Fitting a nanobody to a streptococcal DNA-binding protein

An exposed hydrophobic patch with polar edges poses an awkward chemical problem. A binder has to cover the greasy side chains closely enough to exclude water, while leaving nearby charges and backbone groups either solvated or paired. The target here, a DNA-binding protein from Streptococcus, offered such a patch across its helices and adjoining loops.

The target sequence was: MLNIDKARKEKGVAIVDMADYLGVRAQTVSDKISGTYDFKFTEALALQQKFFPEYDLEYLFTKAVETA

The starting nanobody was: QVQLVETGGGLVQAGGSLRLSCAASGRTSSSLIMAWFRQAPGTEREFVALILPGGRTYYADSVKGRFVISRDNDKNMAYLQMNSLKSEDTAIYYCGAVDSEGITVSQFFRGYHYWGQGTQVTVSS

Predicted complex (target, then binder):
């Protein structure tokens, strides 16, 4: 699970809004957030700049540390 | 193979400006990301700025608003305009390049791209 999942929940950004912006299906975004597939670099940067400009790009696309 | 050559480094007073250039040659592509990283003595290399072929840019927080990255696709050049320089900007600045279609975000920040030899920037107080 990538940190972008935590960030989108903190900001109230829906997966469907991210998918609509990228021009893909919501399941595609969900699978990439879960780590099943990789985001393309251009997709990742587009999402950061549209929805998460206050978050670090590298942080968003790094796997989240599991809580104890 | 992509060859990268940085120029424009030097000694500058705090508050001053420098402009770095990076010339790319060899097997370049129209989807090439160009970027600047820097490394000060005793530290890890850190990201500074990147620019996509279409002109979209991204900056590290430490340089945002002070540095401007640009490119000239016809000449395969990238430029870094560094304004309001501080002593903490002292480092060797490296140009990097990589095809945007062949790299993930994690790989990019880990430095999985072509590198130049670097140019020294020294900011005195």
């Amino acid at each position: 699970m990538l940190n972008i999942d935590k960030a989108r929940k903190e900001k109230g950004v829906a997966i469907v809004d991210m998918a609509d912006y990228l021009g893909v299906r919501a399941q595609t975004v969900s699978d990439k957030i879960s780590g099943t597939y990789d985001f393309k670099f251009t997709e990742a940067l587009a999402l950061q700049q549209k929805f998460f400009p206050e978050y670090d790009l590298e942080y968003l696309f790094t796997k989240a540390v599991e809580t104890a | 193979q992509v060859q990268l050559v940085e120029t424009g480094g030097g000694l500058v007073q705090a508050g001053g400006s420098l402009r770095l250039s990076c010339a790319a040659s060899g097997r370049t592509s129209s989807s090439l990301i160009m970027a600047w990283f820097r490394q000060a003595p005793g530290t890890e290399r850190e990201f500074v700025a990147l620019i996509l072929p279409g002109g979209r840019t991204y900056y590290a927080d430490s340089v945002k608003g002070r540095f401007v990255i640009s490119r000239d696709n016809d000449k395969n050049m990238a430029y870094l305009q560094m304004n309001s320089l501080k002593s903490e900007d002292t480092a060797i600045y490296y140009c990097g390049a990589v095809d945007s279609e062949g790299i993930t975000v994690s790989q990019f920040f880990r430095g999985y791209h072509y590198w130049g030899q670097g140019t020294q920037v020294t900011v005195s107080s």

Every structure and outcome was computed rather than measured, with substitutions judged by comparing predicted interfaces.

In the starting model, the nanobody's I33 in CDR1, L50 and L52 in CDR2, and I103, V105 and F108 in CDR3 surrounded target F41. CDR2 also lay against target L45 and Q49, while CDR3 reached target D38, L57, E58 and F61. Each step made one substitution in the template, meaning the best design so far.

The opening step, F109N in CDR3, lowered predicted affinity. The phenylalanine had rested against target L57 and E58, whereas the small, polar asparagine found no lasting partner. New contacts from binder V105 to target F39 and binder S106 to target D38 apparently could not make up the loss.

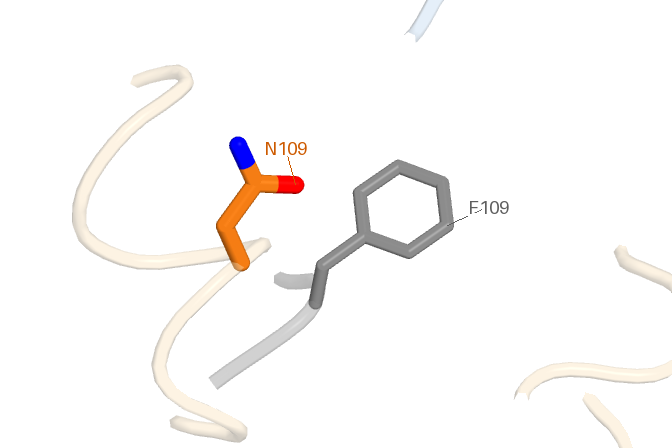
F109N is shown with the old binder laid onto the new pose, the old side chain gray and the new one orange; target residues, blue in close-ups, are too distant to appear here. The close-ups each come from a single predicted structure, whose polar contacts are dashed; the text follows the consensus of the predictions, so the two can differ.

F109L also came out behind the starting design in the prediction. Leucine still touched target E58 but missed L57, and binder I103 slipped off target F41. Hydrophobicity alone seemed insufficient without the reach of the ring, so the template kept F109.

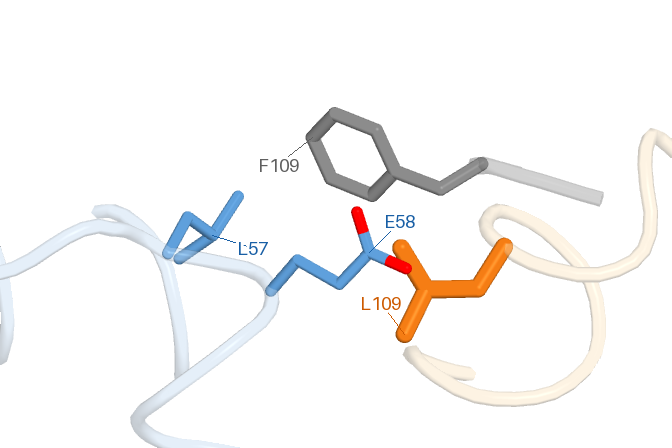
F109L is shown beside target L57 and E58.

L50V, in CDR2, was predicted to boost binding and was carried forward. Valine met target F41 as leucine had, while binder I103 lost its packing against that ring. The shorter side chain may have fitted more comfortably, though the contacts did not explain the gain.

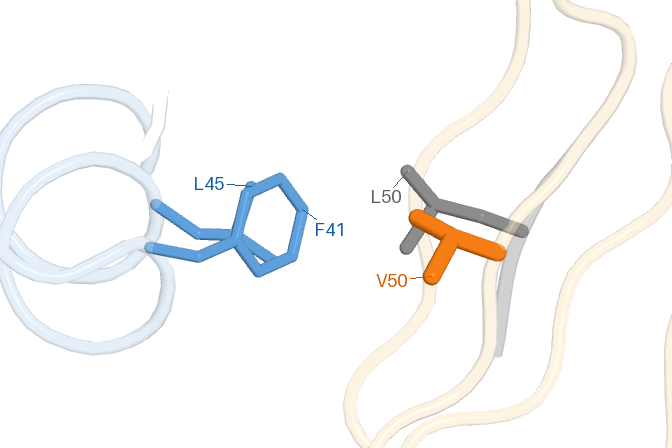
L50V is shown with target F41 and L45.

With R56K in CDR2, predicted affinity was essentially unchanged, and arginine stayed. Lysine lay along target L45 and Q49 but lacked arginine's hydrogen bond to Q49, suggesting that this bond contributed little.

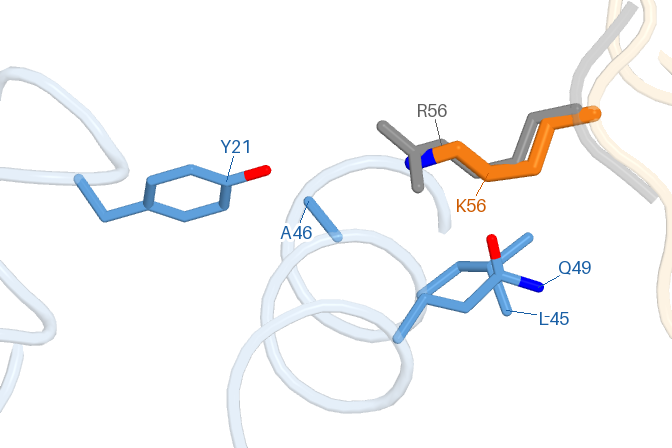
R56K appears among target Y21, L45, A46 and Q49.

I103Y in CDR3 came out ahead in the prediction and joined L50V in the template. The isoleucine had been holding target F41 through a hydrogen bond between their backbones. Tyrosine kept that bond and also packed against F41, while neighbouring binder T104 gained a hydrogen bond to target D38. The larger, aromatic side chain probably covered the target's ring more fully.

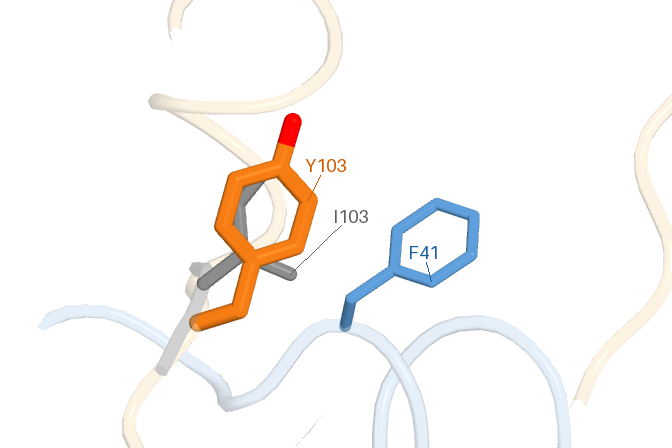
I103Y is shown next to target F41.

Predicted affinity was much lower with F109T, which was discarded. The short, branched threonine made no stable contact where phenylalanine had covered target L57 and E58. Binder Y58 also lost touch with target Q48, and binder D61 came close to target D56. Repulsion between those negative charges may have compounded the lost packing.

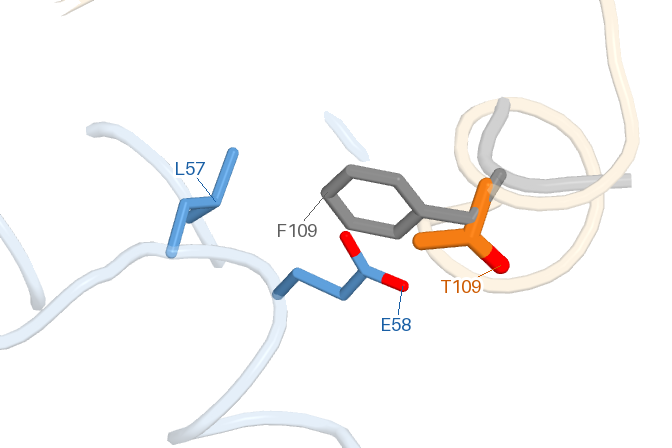
F109T is shown with target L57 and E58.

L52F in CDR2 fell far behind the template in the prediction. Phenylalanine touched target F41, T42 and L45, just as leucine had, but binder D61 again approached the like-charged target D56. A rigid ring may have been too bulky here, keeping the same neighbours at the expense of the overall fit.

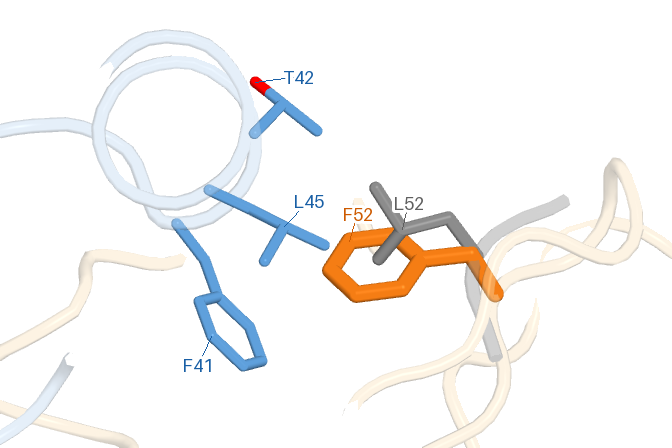
L52F appears against target F41, T42 and L45.

H113F in CDR3 gave higher predicted affinity and entered the template alongside L50V and I103Y. Neither histidine nor phenylalanine touched the target consistently, and binder Y58 actually lost its packing with target Q48 and its hydrogen bond to the backbone of target L57. The contacts therefore left the gain unexplained, although an effect on the shape of CDR3 was one possibility.

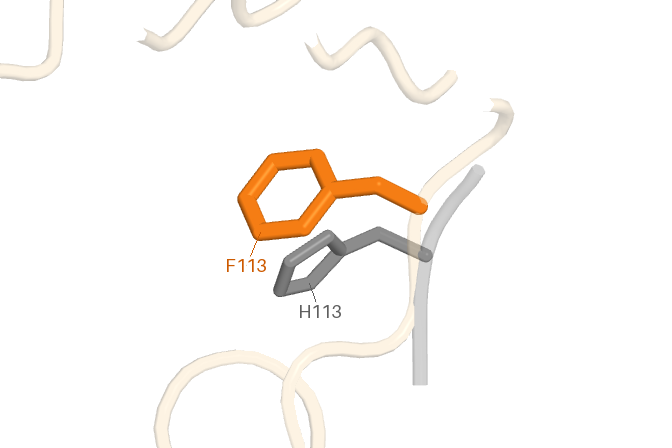
H113F is shown with no target residue near enough to draw.

V105D in CDR3 was predicted to diminish binding severely. Valine had nestled among target F41, A44 and F61, with its backbone hydrogen-bonded to that of target F39. With aspartate, the nanobody could not be placed reliably, so no new contacts could be read. The likely cause was the cost of stripping water from a charge in such hydrophobic surroundings.

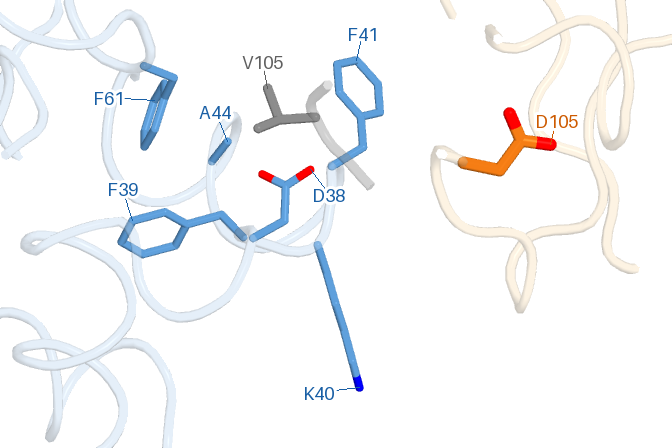
V105D is laid onto the earlier design's pose, among target D38, F39, K40, F41, A44 and F61.

Y58R in CDR2 came out about level in the prediction, and the template kept tyrosine. Arginine preserved the contacts with target L45 and L57, while binder R56 gained a hydrogen bond to target Y21. Arginine's long hydrocarbon stem and flat tip plausibly stood in for the ring.

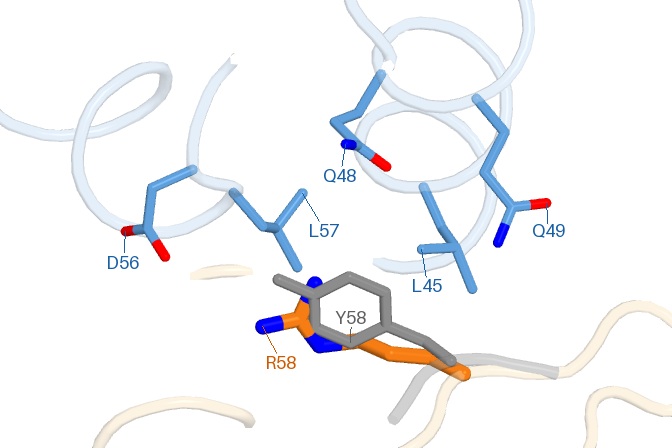
Y58R is shown with target L45, Q48, Q49, D56 and L57.

Y58I lowered predicted affinity. Isoleucine retained the contact with target L45 but no longer reached L57. Taken with the arginine result, this suggested that spanning both leucines mattered more than simply being hydrophobic.

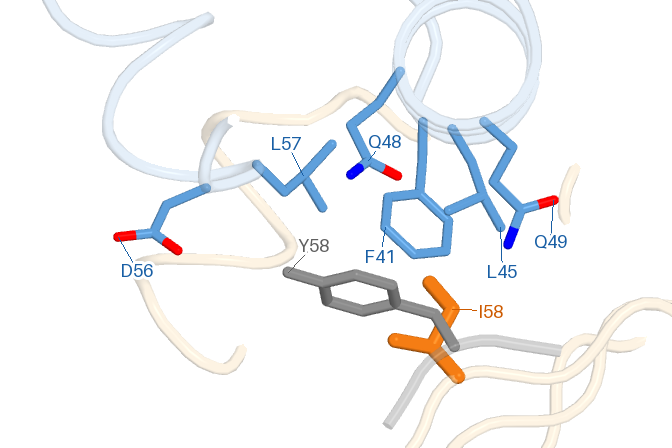
Y58I appears near target F41, L45, Q48, Q49, D56 and L57.

The prediction put F108L, in CDR3, far behind the template. Leucine still touched target F41, but binder L52 lost contact with target T42, and binder Y58 regained its hydrogen bond to the backbone of target L57. These modest shifts hardly explained so large a drop. Perhaps phenylalanine supplied a close fit between aromatic rings that leucine could not reproduce.

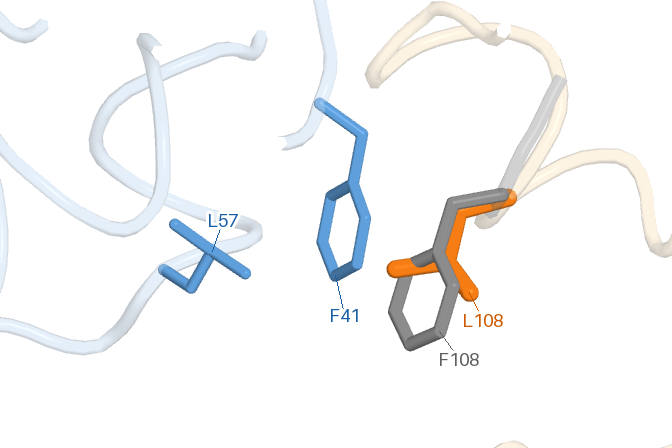
F108L is shown beside target F41 and L57.

S106R in CDR3 made little difference to predicted binding and was not adopted. Serine had hydrogen-bonded to target D38 through both backbone and side chain, and arginine replaced those bonds with a salt bridge. The acidic residue seemed about equally well served by either arrangement.

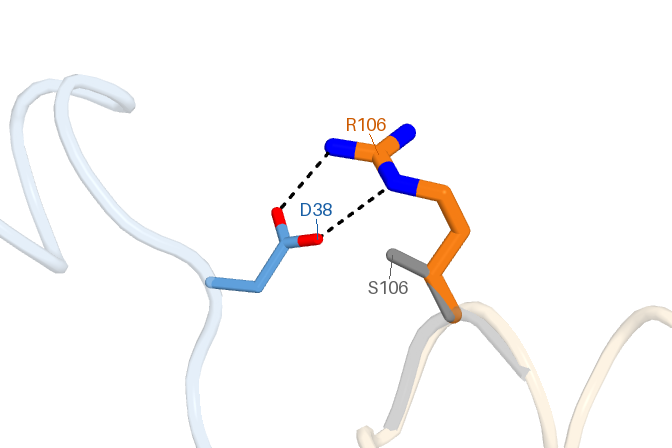
S106R is shown with target D38.

L52Y was predicted to diminish binding. Tyrosine kept leucine's contacts with target F41 and T42 and added a hydrogen bond to the T42 backbone, but it lost target L45, and binder R56 stopped packing against target Q49. The setback was smaller than with phenylalanine, though both results pointed to a poor fit for aromatic rings.

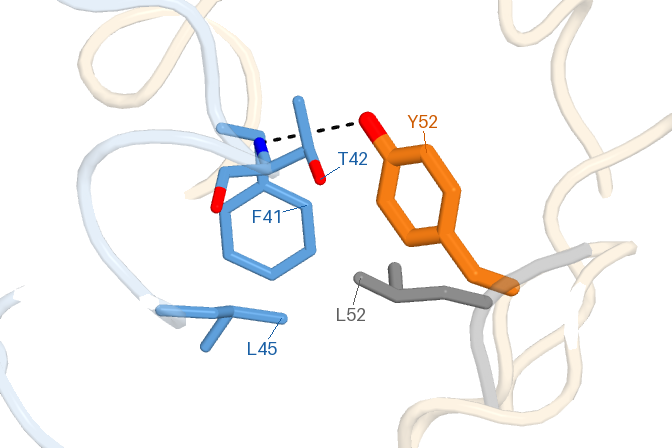
L52Y appears beside target F41, T42 and L45.

Predicted affinity held roughly steady with R56V, so the template was unchanged. Arginine had touched target L45, A46 and Q49 and hydrogen-bonded to Q49, whereas valine touched only L45. Binder Y58 recovered its bond to the backbone of target L57, which may have compensated, but as with lysine, arginine's extra interactions looked dispensable.

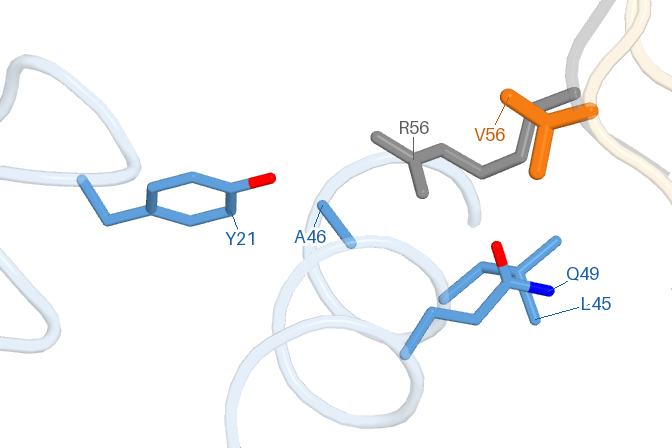
R56V is shown among target Y21, L45, A46 and Q49.

L52Q roughly tied with the template in the prediction, and leucine stayed. Glutamine kept target T42 and L45 but gave up F41. Meanwhile, binder Y58 bonded to the backbone of target L57, and binder F109 reached target F61. Since a flexible polar chain was tolerated where both rings were not, shape probably mattered more here than polarity.

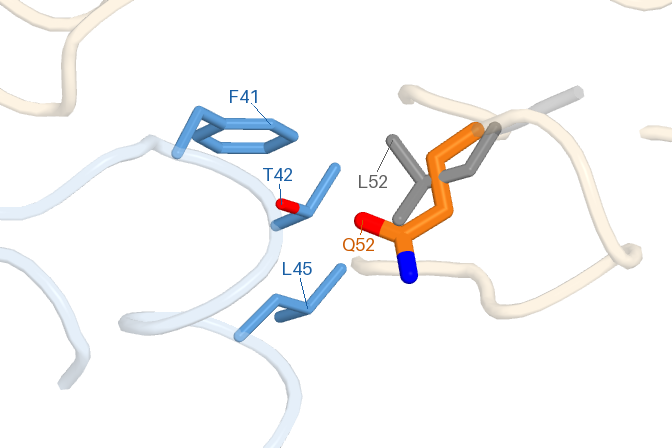
L52Q is shown with target F41, T42 and L45.

The best design overall was L50V+I103Y+H113F, which had a confidently modelled interface and far higher predicted affinity than the starting nanobody.

Its sequence was: QVQLVETGGGLVQAGGSLRLSCAASGRTSSSLIMAWFRQAPGTEREFVAVILPGGRTYYADSVKGRFVISRDNDKNMAYLQMNSLKSEDTAIYYCGAVDSEGYTVSQFFRGYFYWGQGTQVTVSS

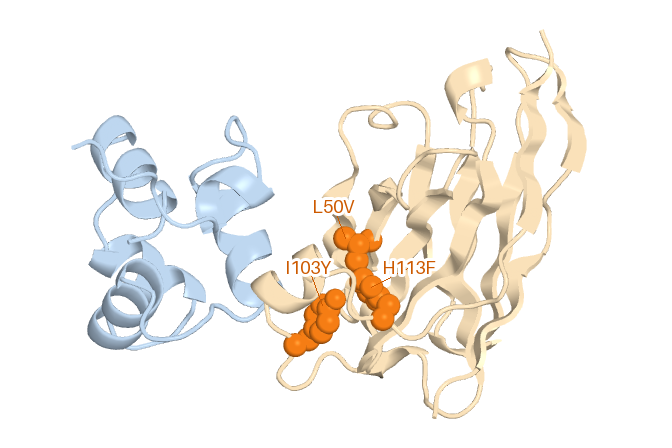
The whole final complex is shown with the target pale blue, the binder pale orange and the side chains of L50V+I103Y+H113F as orange spheres.

Above all, the predictions favored a snug hydrophobic enclosure for target F41, built from binder I33, V50, L52, Y103, V105 and F108. Within it, they preferred aromatic rings at 103 and 108, compact valines at 50 and 105, and a medium-sized, nonaromatic chain at 52. Around target L57, they favored phenylalanine at binder position 109 and a side chain at 58 long enough to bridge from target L45. Phenylalanine at binder position 113 also helped, without any lasting contact of its own.

The polar edge was more forgiving, with binder position 56 accepting arginine, lysine or valine, and 106 meeting target D38 with either serine or arginine. What the predictions argued against in the binder was a negative charge at 105, a ring at 52, and smaller replacements for the rings at 58, 108 and 109. Poses that brought binder D61 near target D56 also looked worth avoiding, although that effect was never isolated.